Nanobody design against a bacterial carboxymuconolactone decarboxylase-like domain-containing protein

Target sequence: MREADDKVARGKERIEAMGKAFFVEALERNDAEMLKQMESLQDWAGRDGALLARIKTLMSLLGDAILGHAEGVRAIAQRARDQGATEQEIAETVRMAFLCAGLPGLVTGTHAFGK

Starting nanobody, with both chains numbered sequentially: QVQLVESGGGLVQAGGSLRLSCAASGRTFSIDVIGWFRQAPGKEREIVGAIYPKSGTTYYADSVRGRVTISRDYAQNTVYLQMNSLKPEDTAVYYCAALRLQFHSDDKDPLWYFYWGQGTQVTVSS

Here is the predicted structure of the unmutated complex.
Amino acid sequence: MREADDKVARGKERIEAMGKAFFVEALERNDAEMLKQMESLQDWAGRDGALLARIKTLMSLLGDAILGHAEGVRAIAQRARDQGATEQEIAETVRMAFLCAGLPGLVTGTHAFGK
Amino acid sequence: QVQLVESGGGLVQAGGSLRLSCAASGRTFSIDVIGWFRQAPGKEREIVGAIYPKSGTTYYADSVRGRVTISRDYAQNTVYLQMNSLKPEDTAVYYCAALRLQFHSDDKDPLWYFYWGQGTQVTVSS
Repeated sequence: MREADDKVARGKERIEAMGKAFFVEALERNDAEMLKQMESLQDWAGRDGALLARIKTLMSLLGDAILGHAEGVRAIAQRARDQGATEQEIAETVRMAFLCAGLPGLVTGTHAFGK
Repeated sequence: QVQLVESGGGLVQAGGSLRLSCAASGRTFSIDVIGWFRQAPGKEREIVGAIYPKSGTTYYADSVRGRVTISRDYAQNTVYLQMNSLKPEDTAVYYCAALRLQFHSDDKDPLWYFYWGQGTQVTVSS
């Protein structure tokens, strides 16, 4: 999500020698525990469990399709492929976007097939 | 934590070539995308291209398509940016950055990249 009014502030962000994004640096200064917990949750929730990591990634693809985030769909689809997802598994996930959100979900979901 | 170090910048004449390197260390297993960005004086940081290191799949911004190639050395966690036919307009500080994809991430938007290198200067003389 971008805030057009905040563009100047983001354009002033600087990359320190330690190489951190603005929001990472902000969390470290103001709530370092949140940053730690966020990374831990990503590790814990995203690993293989009752659902394989690949399947959880496809679920995230579906979520981005439903919410209309085309660039997110494309990127998450590639992560799914890196985790071994087949093109048929991706196509079936896109079918679910139609069932969940109708034509808008389907249209956004087709970015999973693009470059 | 992930650490990234760029190298290979320098001064080059227009029409020349340059190869930048990005060495990653730390929790490299958590990296889904390595992006190359550049920032010219007075301009916003913009994507040059990206690679998904595990598969080698690449993306290139339209402004550099056909003139750059991103590759990887899988065994060493190093990503390369080969730039050819350089123009004075390519003068910028070049950064590599790491992204761990999550819901709503955008691999073309620098906002979503958690970790960044310090940058390496590329200067193209006319």

All structures and effects on binding described here came from computation, and none was checked by experiment.

The first mutant combined R27Q in CDR1, Y52W in CDR2, and Y113V and F114Q in CDR3. The starting nanobody had no reliable placement on the target, so the old residues had no assignable contacts. The calculation disfavored the mutant. It could not be placed reliably either, which left the decline unexplained, and the starting design remained the incumbent.

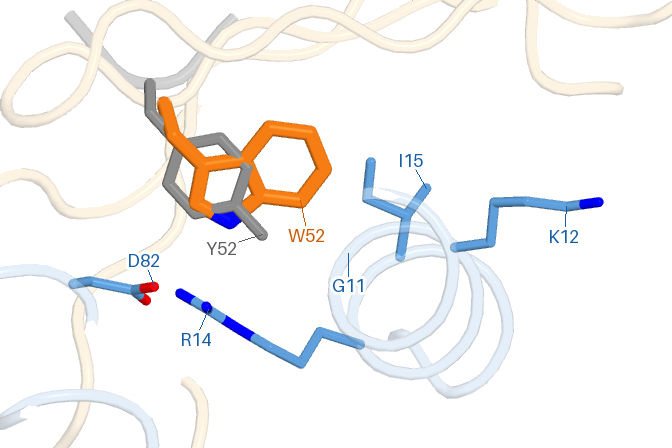
Y52W near target Lys12, Arg14, Ile15 and Asp82, with the old binder overlaid on the new pose, the old side chain gray, the new one orange and target residues blue. Dashes in these pictures mark polar contacts in a single prediction; the text goes by what most predictions agree on, which may be fewer bonds.

The second mutant put isoleucine into CDR2 and CDR3 through T58I and F114I, again replacing residues with no established partners. It was predicted to bind more weakly and was discarded. Its position was still too uncertain to suggest a reason.

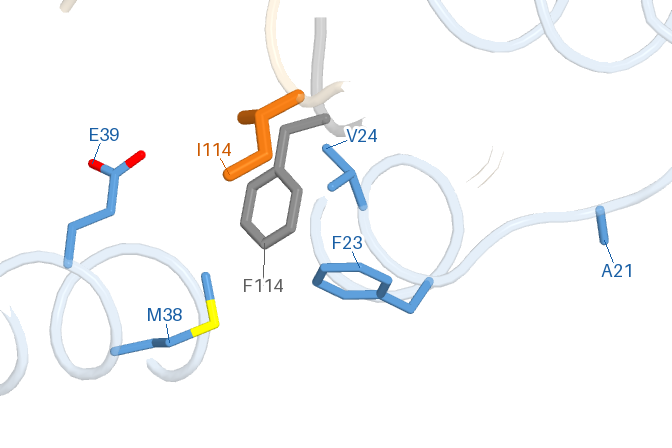
F114I with target Ala21, Phe23, Val24, Met38 and Glu39.

F103S exchanged a CDR3 aromatic ring, whose contacts were unknown, for a small hydroxyl side chain. The modelled interaction got stronger, and this mutant became the incumbent. The nanobody now had a defined position, with Ser103 hydrogen bonded to target Asp64. A hydroxyl can donate a hydrogen bond to a carboxylate, which a phenyl ring cannot, and this probably helped anchor the loop.

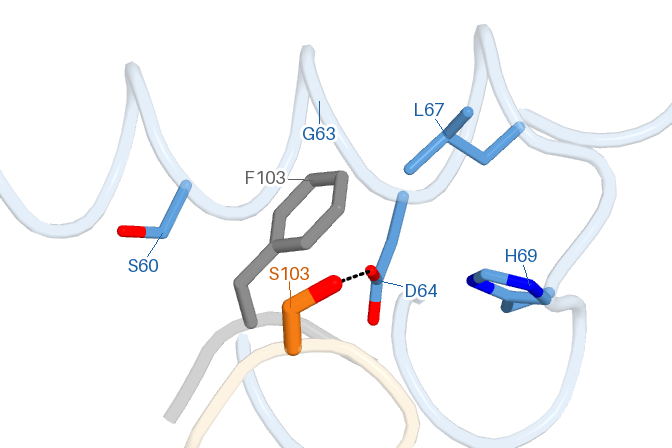
F103S among target Ser60, Asp64, Leu67 and His69.

H104G and L111F came next, both in CDR3. Binder His104 had lain against target His69 and hydrogen bonded to it, while its backbone bonded to target Asp64. Binder Leu111 had only grazed target Phe23. The calculation favored the pair, and both were kept. Gly104 retained the backbone bond to Asp64 without the His69 contacts, and Phe111 lightly brushed target Ala21 and Phe23. Glycine may have let the loop turn more comfortably, although the two mutations' contributions could not be separated.

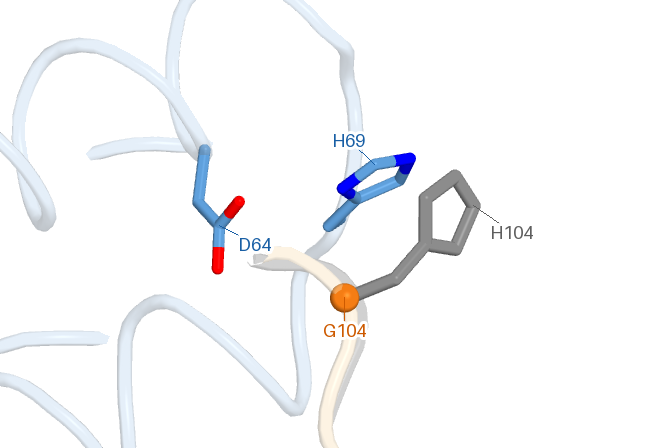
H104G beside target Asp64 and His69.

G104Y placed a ring at that same position, where glycine had touched only target Asp64, through its backbone. Predicted binding was weaker, so glycine stayed. Tyr104 kept the backbone bond and rested against target Leu67 and His69, and binder Lys108 gained a salt bridge to target Glu71. The added contacts did not explain the loss, but a large side chain may have strained a turn better suited to glycine.

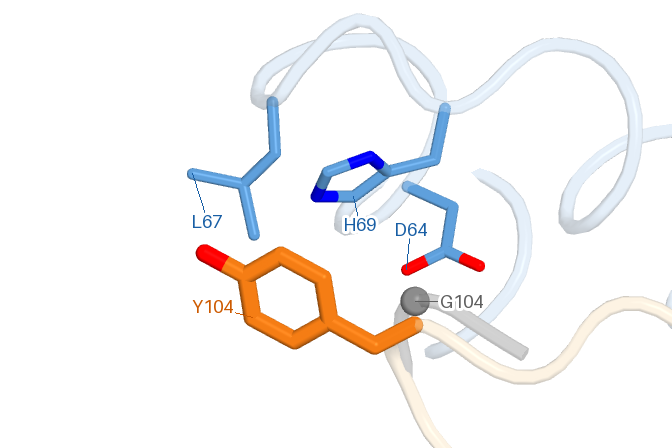
G104Y with target Asp64, Leu67 and His69.

The next mutant paired D32E with F111P. Binder Asp32 in CDR1 had formed a salt bridge with target Arg79, while Phe111 had made glancing contact with target Ala21 and Phe23. The calculation strongly disfavored this mutant, and it was dropped. No dependable binding position remained. The longer acid may have misaligned the salt bridge, or proline may have distorted CDR3.

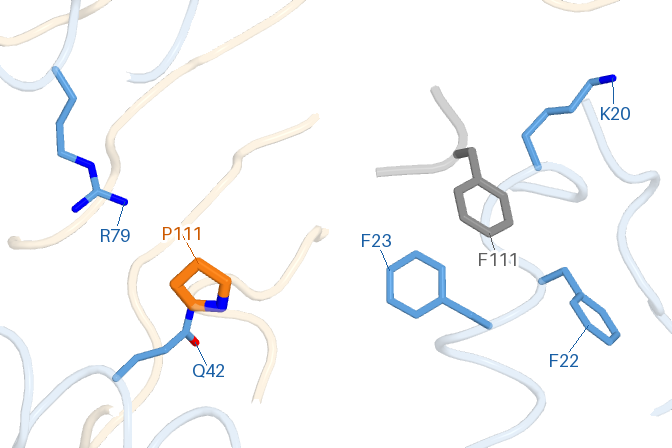
F111P, overlaid on the earlier design's pose, with target Lys20, Phe22 and Phe23.

T57V and F114Q were then applied together. Thr57 in CDR2 had contacted and hydrogen bonded to target Gln78, and binder Phe114 had sat against target Phe23, Val24 and Met38. The mutant was predicted to bind more tightly and replaced the incumbent. Val57 still touched Gln78 without the hydrogen bond, and Gln114 kept Phe23 and Val24 but not Met38. These losses offered no explanation for the gain, though they showed that neither contact was essential in the model. F114Q had also appeared in the disfavored first mutant, with different companions and background.

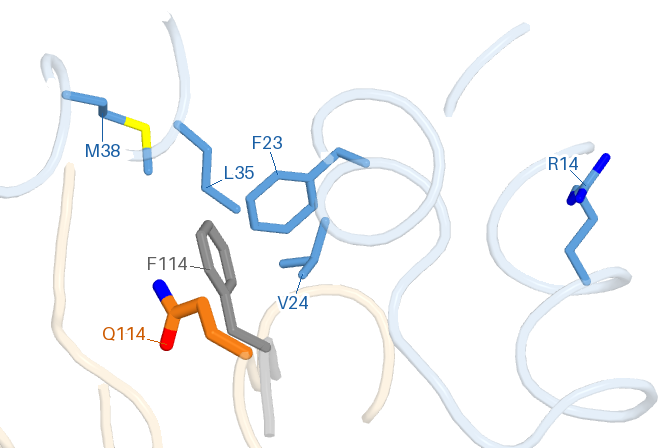
F114Q near target Phe23, Val24, Leu35 and Met38.

R100Q, L101I, D107G and F111S all altered CDR3. Binder Arg100 had touched target Gln42 and paired with Asp43, despite lying near the positive target Arg79. Binder Leu101 had rested on target Ala75 and Arg79. Binder Asp107 had paired with target Arg74 near the negative Glu71, and binder Phe111 now lay against target Lys12. The modelled interaction became much weaker, and the incumbent stood. The mutant had no trustworthy placement, plausibly because it shed salt bridges and hydrophobic surface at once.

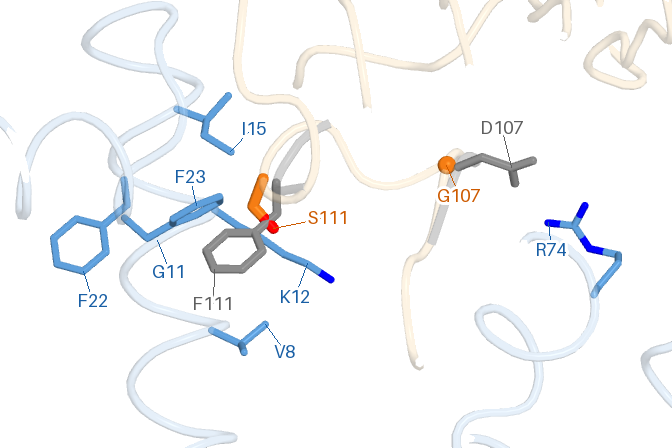
F111S and D107G, overlaid on the earlier design's pose, with target Lys12, Phe22, Phe23 and Arg74.

D106S and K108S removed CDR3 charges that faced like charges: binder Asp106 had touched target Glu71, and binder Lys108 had been near target Arg74. The pair was disfavored by the calculation and set aside. Both serines hydrogen bonded to Glu71, but binder Ser103 lost its bond to target Asp64, and binder Ser105 lost its backbone bond to target Gly72. Relieving local repulsion apparently did not compensate for loosening the loop's anchors.

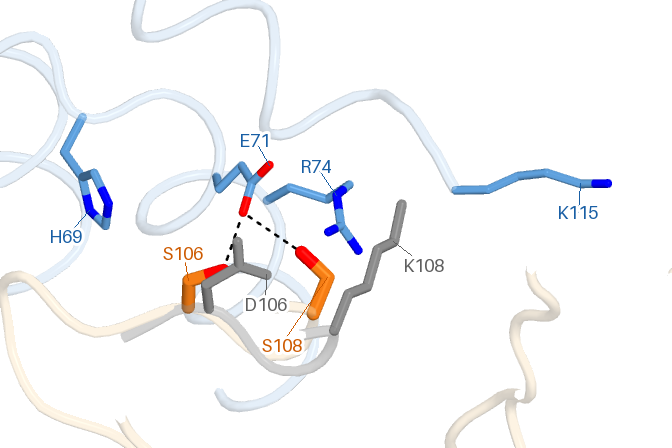
D106S and K108S with target His69, Glu71 and Arg74.

K54N accompanied D107W in the following mutant. Lys54 in CDR2 had lain against target Asp82, and binder Asp107 had bridged to target Arg74 close to Glu71. This mutant was predicted to bind far more weakly and was not retained. Asn54 still touched Asp82 but offered no complementary charge, Trp107 merely skimmed Glu71, and binder Phe111 left target Lys12. Favorable electrostatics seemed to have been surrendered with little packing in return.

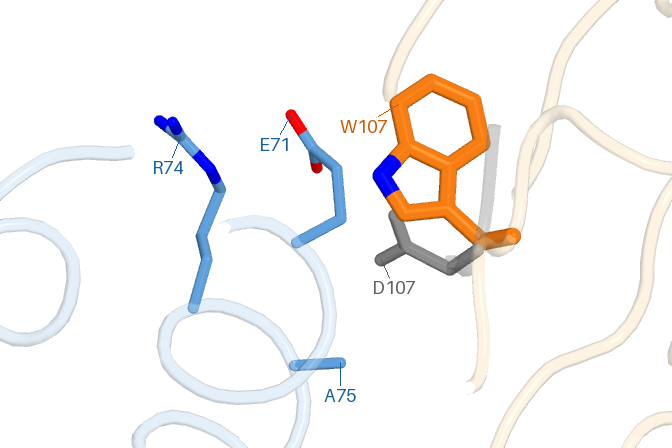
D107W near target Glu71, Arg74 and Ala75.

L101S and D106R changed the binder leucine that covered target Ala75 and Arg79 and the aspartate that abutted target Glu71. Modelled binding fell sharply, leaving the incumbent in place. The complex no longer had a reliable arrangement. Although arginine could in principle complement Glu71, any benefit may have been outweighed by its bulk or by the loss of leucine's nonpolar surface.

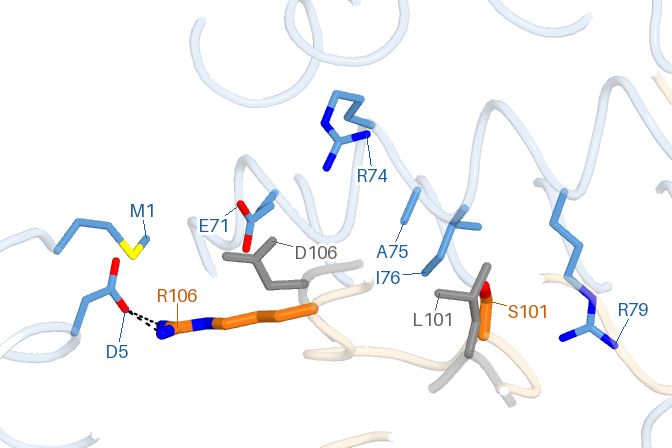
L101S and D106R with target Glu71, Arg74, Ala75, Ile76 and Arg79.

L101W enlarged that same leucine, and G104N added a side chain where the binder backbone had bonded to target Asp64. The calculation heavily disfavored the combination, so neither was kept. The nanobody again could not be positioned with confidence. Tryptophan may have crowded the target helix, and asparagine may have hindered the turn at position 104.

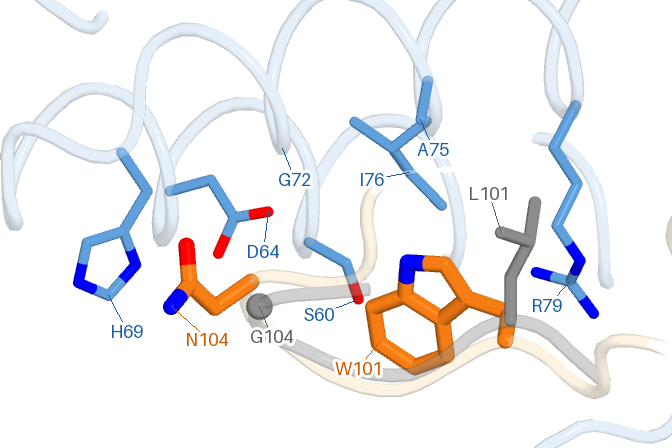
L101W and G104N among target Asp64, His69, Ala75, Ile76 and Arg79.

S30R, Q102V, D107L and K108S formed the next set. Ser30 in CDR1 had lacked a steady partner, and binder Gln102 had lightly touched target Gln42, Asp64 and Ile76. Binder Asp107 had paired with target Arg74 near Glu71, with binder Lys108 also close to Arg74. The modelled interaction strengthened, and all four mutations were carried forward. Arg30 formed salt bridges with target Glu39 and Asp43, and Leu107 settled on target Ala75. Val102 kept the same faint contacts, while Ser108 had no consistent partner.

The nanobody also shifted. Its Phe29 reached target Asp43, its Tyr52 bonded to the Ala75 backbone, and its Leu101 reached Ile76. Binder Arg27 gave up a salt bridge to Asp43, Phe111 left target Lys12, and Arg100 moved clear of target Arg79. Better charge matching and helix packing probably contributed, though no mutation could be credited alone.

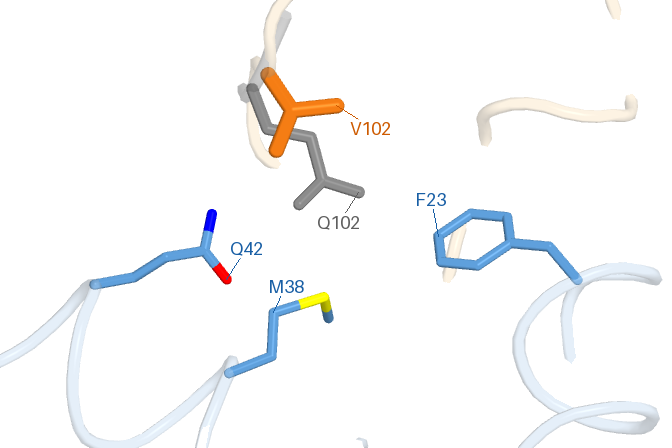
Q102V with target Phe23, Met38 and Gln42.

V57H and V102Y replaced binder valines with rings. Val57 had contacted target Gln78, and Val102 had grazed target Gln42, Asp64 and Ile76. Weaker binding was predicted, and the valines stayed. His57 retained Gln78, Tyr102 lay against target Met38 and Gln42, and the binder's Leu101 backbone bonded to Gln42. However, binder Ser103 and Gly104 lost hydrogen bonds they had been making to target His69, and Phe29 left Asp43. The extra bulk may have displaced the loops.

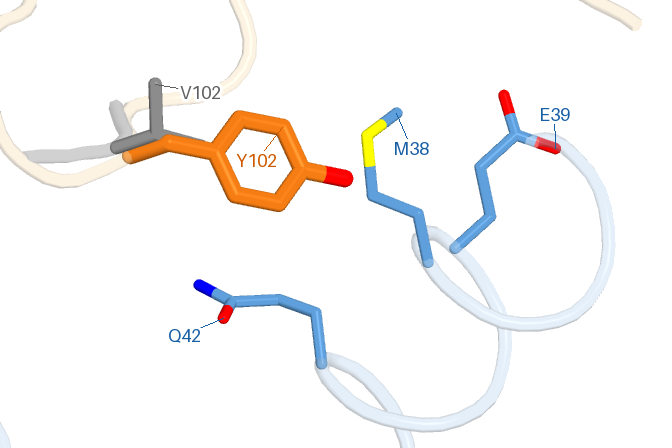
V102Y beside target Met38, Glu39 and Gln42.

Another mutant carried V57Y, G104A, L107W and W112Y. Binder Val57 had touched target Gln78, the Gly104 backbone had bonded to target Asp64 and His69, Leu107 had covered target Ala75, and Trp112 had brushed target Phe23. The modelled interaction weakened greatly, and the set was rejected. No credible placement survived. The cause could not be isolated, but the result was consistent with earlier mutants bearing a side chain at 104 or tryptophan at 107.

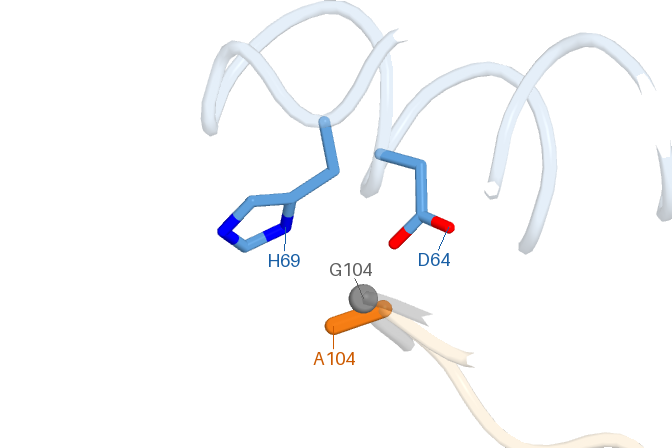
G104A with target Asp64 and His69.

S55P altered a CDR2 serine that had hydrogen bonded to target Asp82. The mutant was predicted to bind much more weakly, so serine was retained. The binding position became uncertain. Proline lacks both a hydroxyl and a backbone NH and restricts loop shape, so it probably removed the bond and disturbed CDR2.

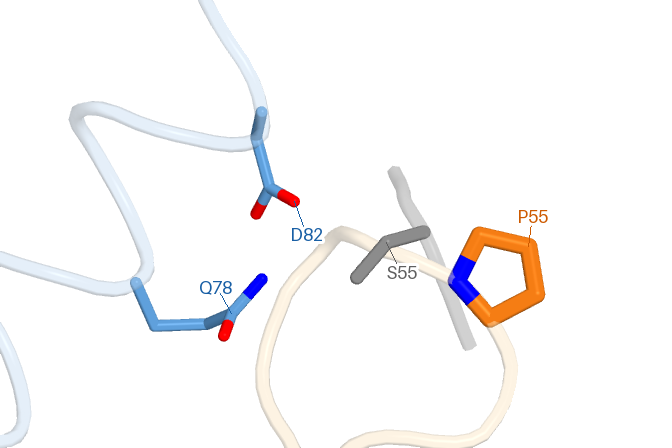
S55P near target Gln78 and Asp82.

The best design overall carried S30R, T57V, Q102V, F103S, H104G, D107L, K108S, L111F and F114Q. The calculation favored it far above the starting nanobody, although confidence in its interface was only moderate.

Final sequence: QVQLVESGGGLVQAGGSLRLSCAASGRTFRIDVIGWFRQAPGKEREIVGAIYPKSGVTYYADSVRGRVTISRDYAQNTVYLQMNSLKPEDTAVYYCAALRLVSGSDLSDPFWYQYWGQGTQVTVSS

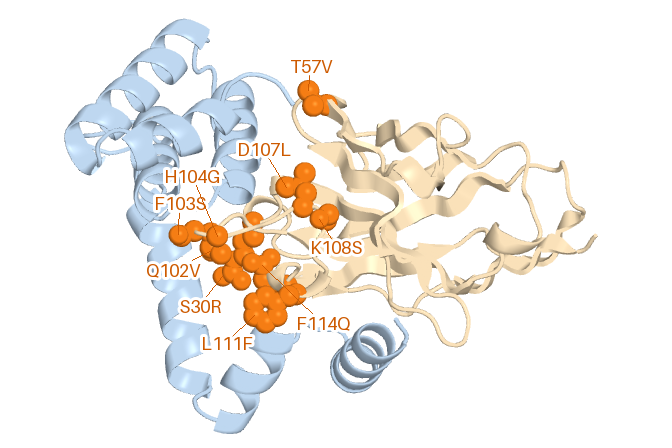
The final complex, with the target pale blue, the binder pale orange and side chains differing from the start as orange spheres.

For this target, the predictions favored a compact CDR3 turn, with serine at binder position 103 and glycine at 104 bonding to target Asp64 and His69, and the 105 backbone meeting target Gly72. Preferred designs placed leucines at 101 and 107 against the target helix around Ala75, arginines at 30 and 100 toward the acidic Glu39 and Asp43 patch, aspartate at 32 opposite Arg79, and serine at 55 beside Asp82. Binder Phe111 and Gln114 covered the region around target Phe23, while framework Arg45 and Trp116, never varied, met target Glu16 and the Gly19 loop.

The clearest evidence came from single mutations, which favored serine over phenylalanine at 103 and disfavored tyrosine at 104 and proline at 55. Combined mutations argued more tentatively against replacing Leu101 or Asp106 and against large rings at 57, 102 and 107. Extra contacts or relief of charge repulsion did not improve predicted binding when the hydrogen bonds anchoring CDR3 were lost.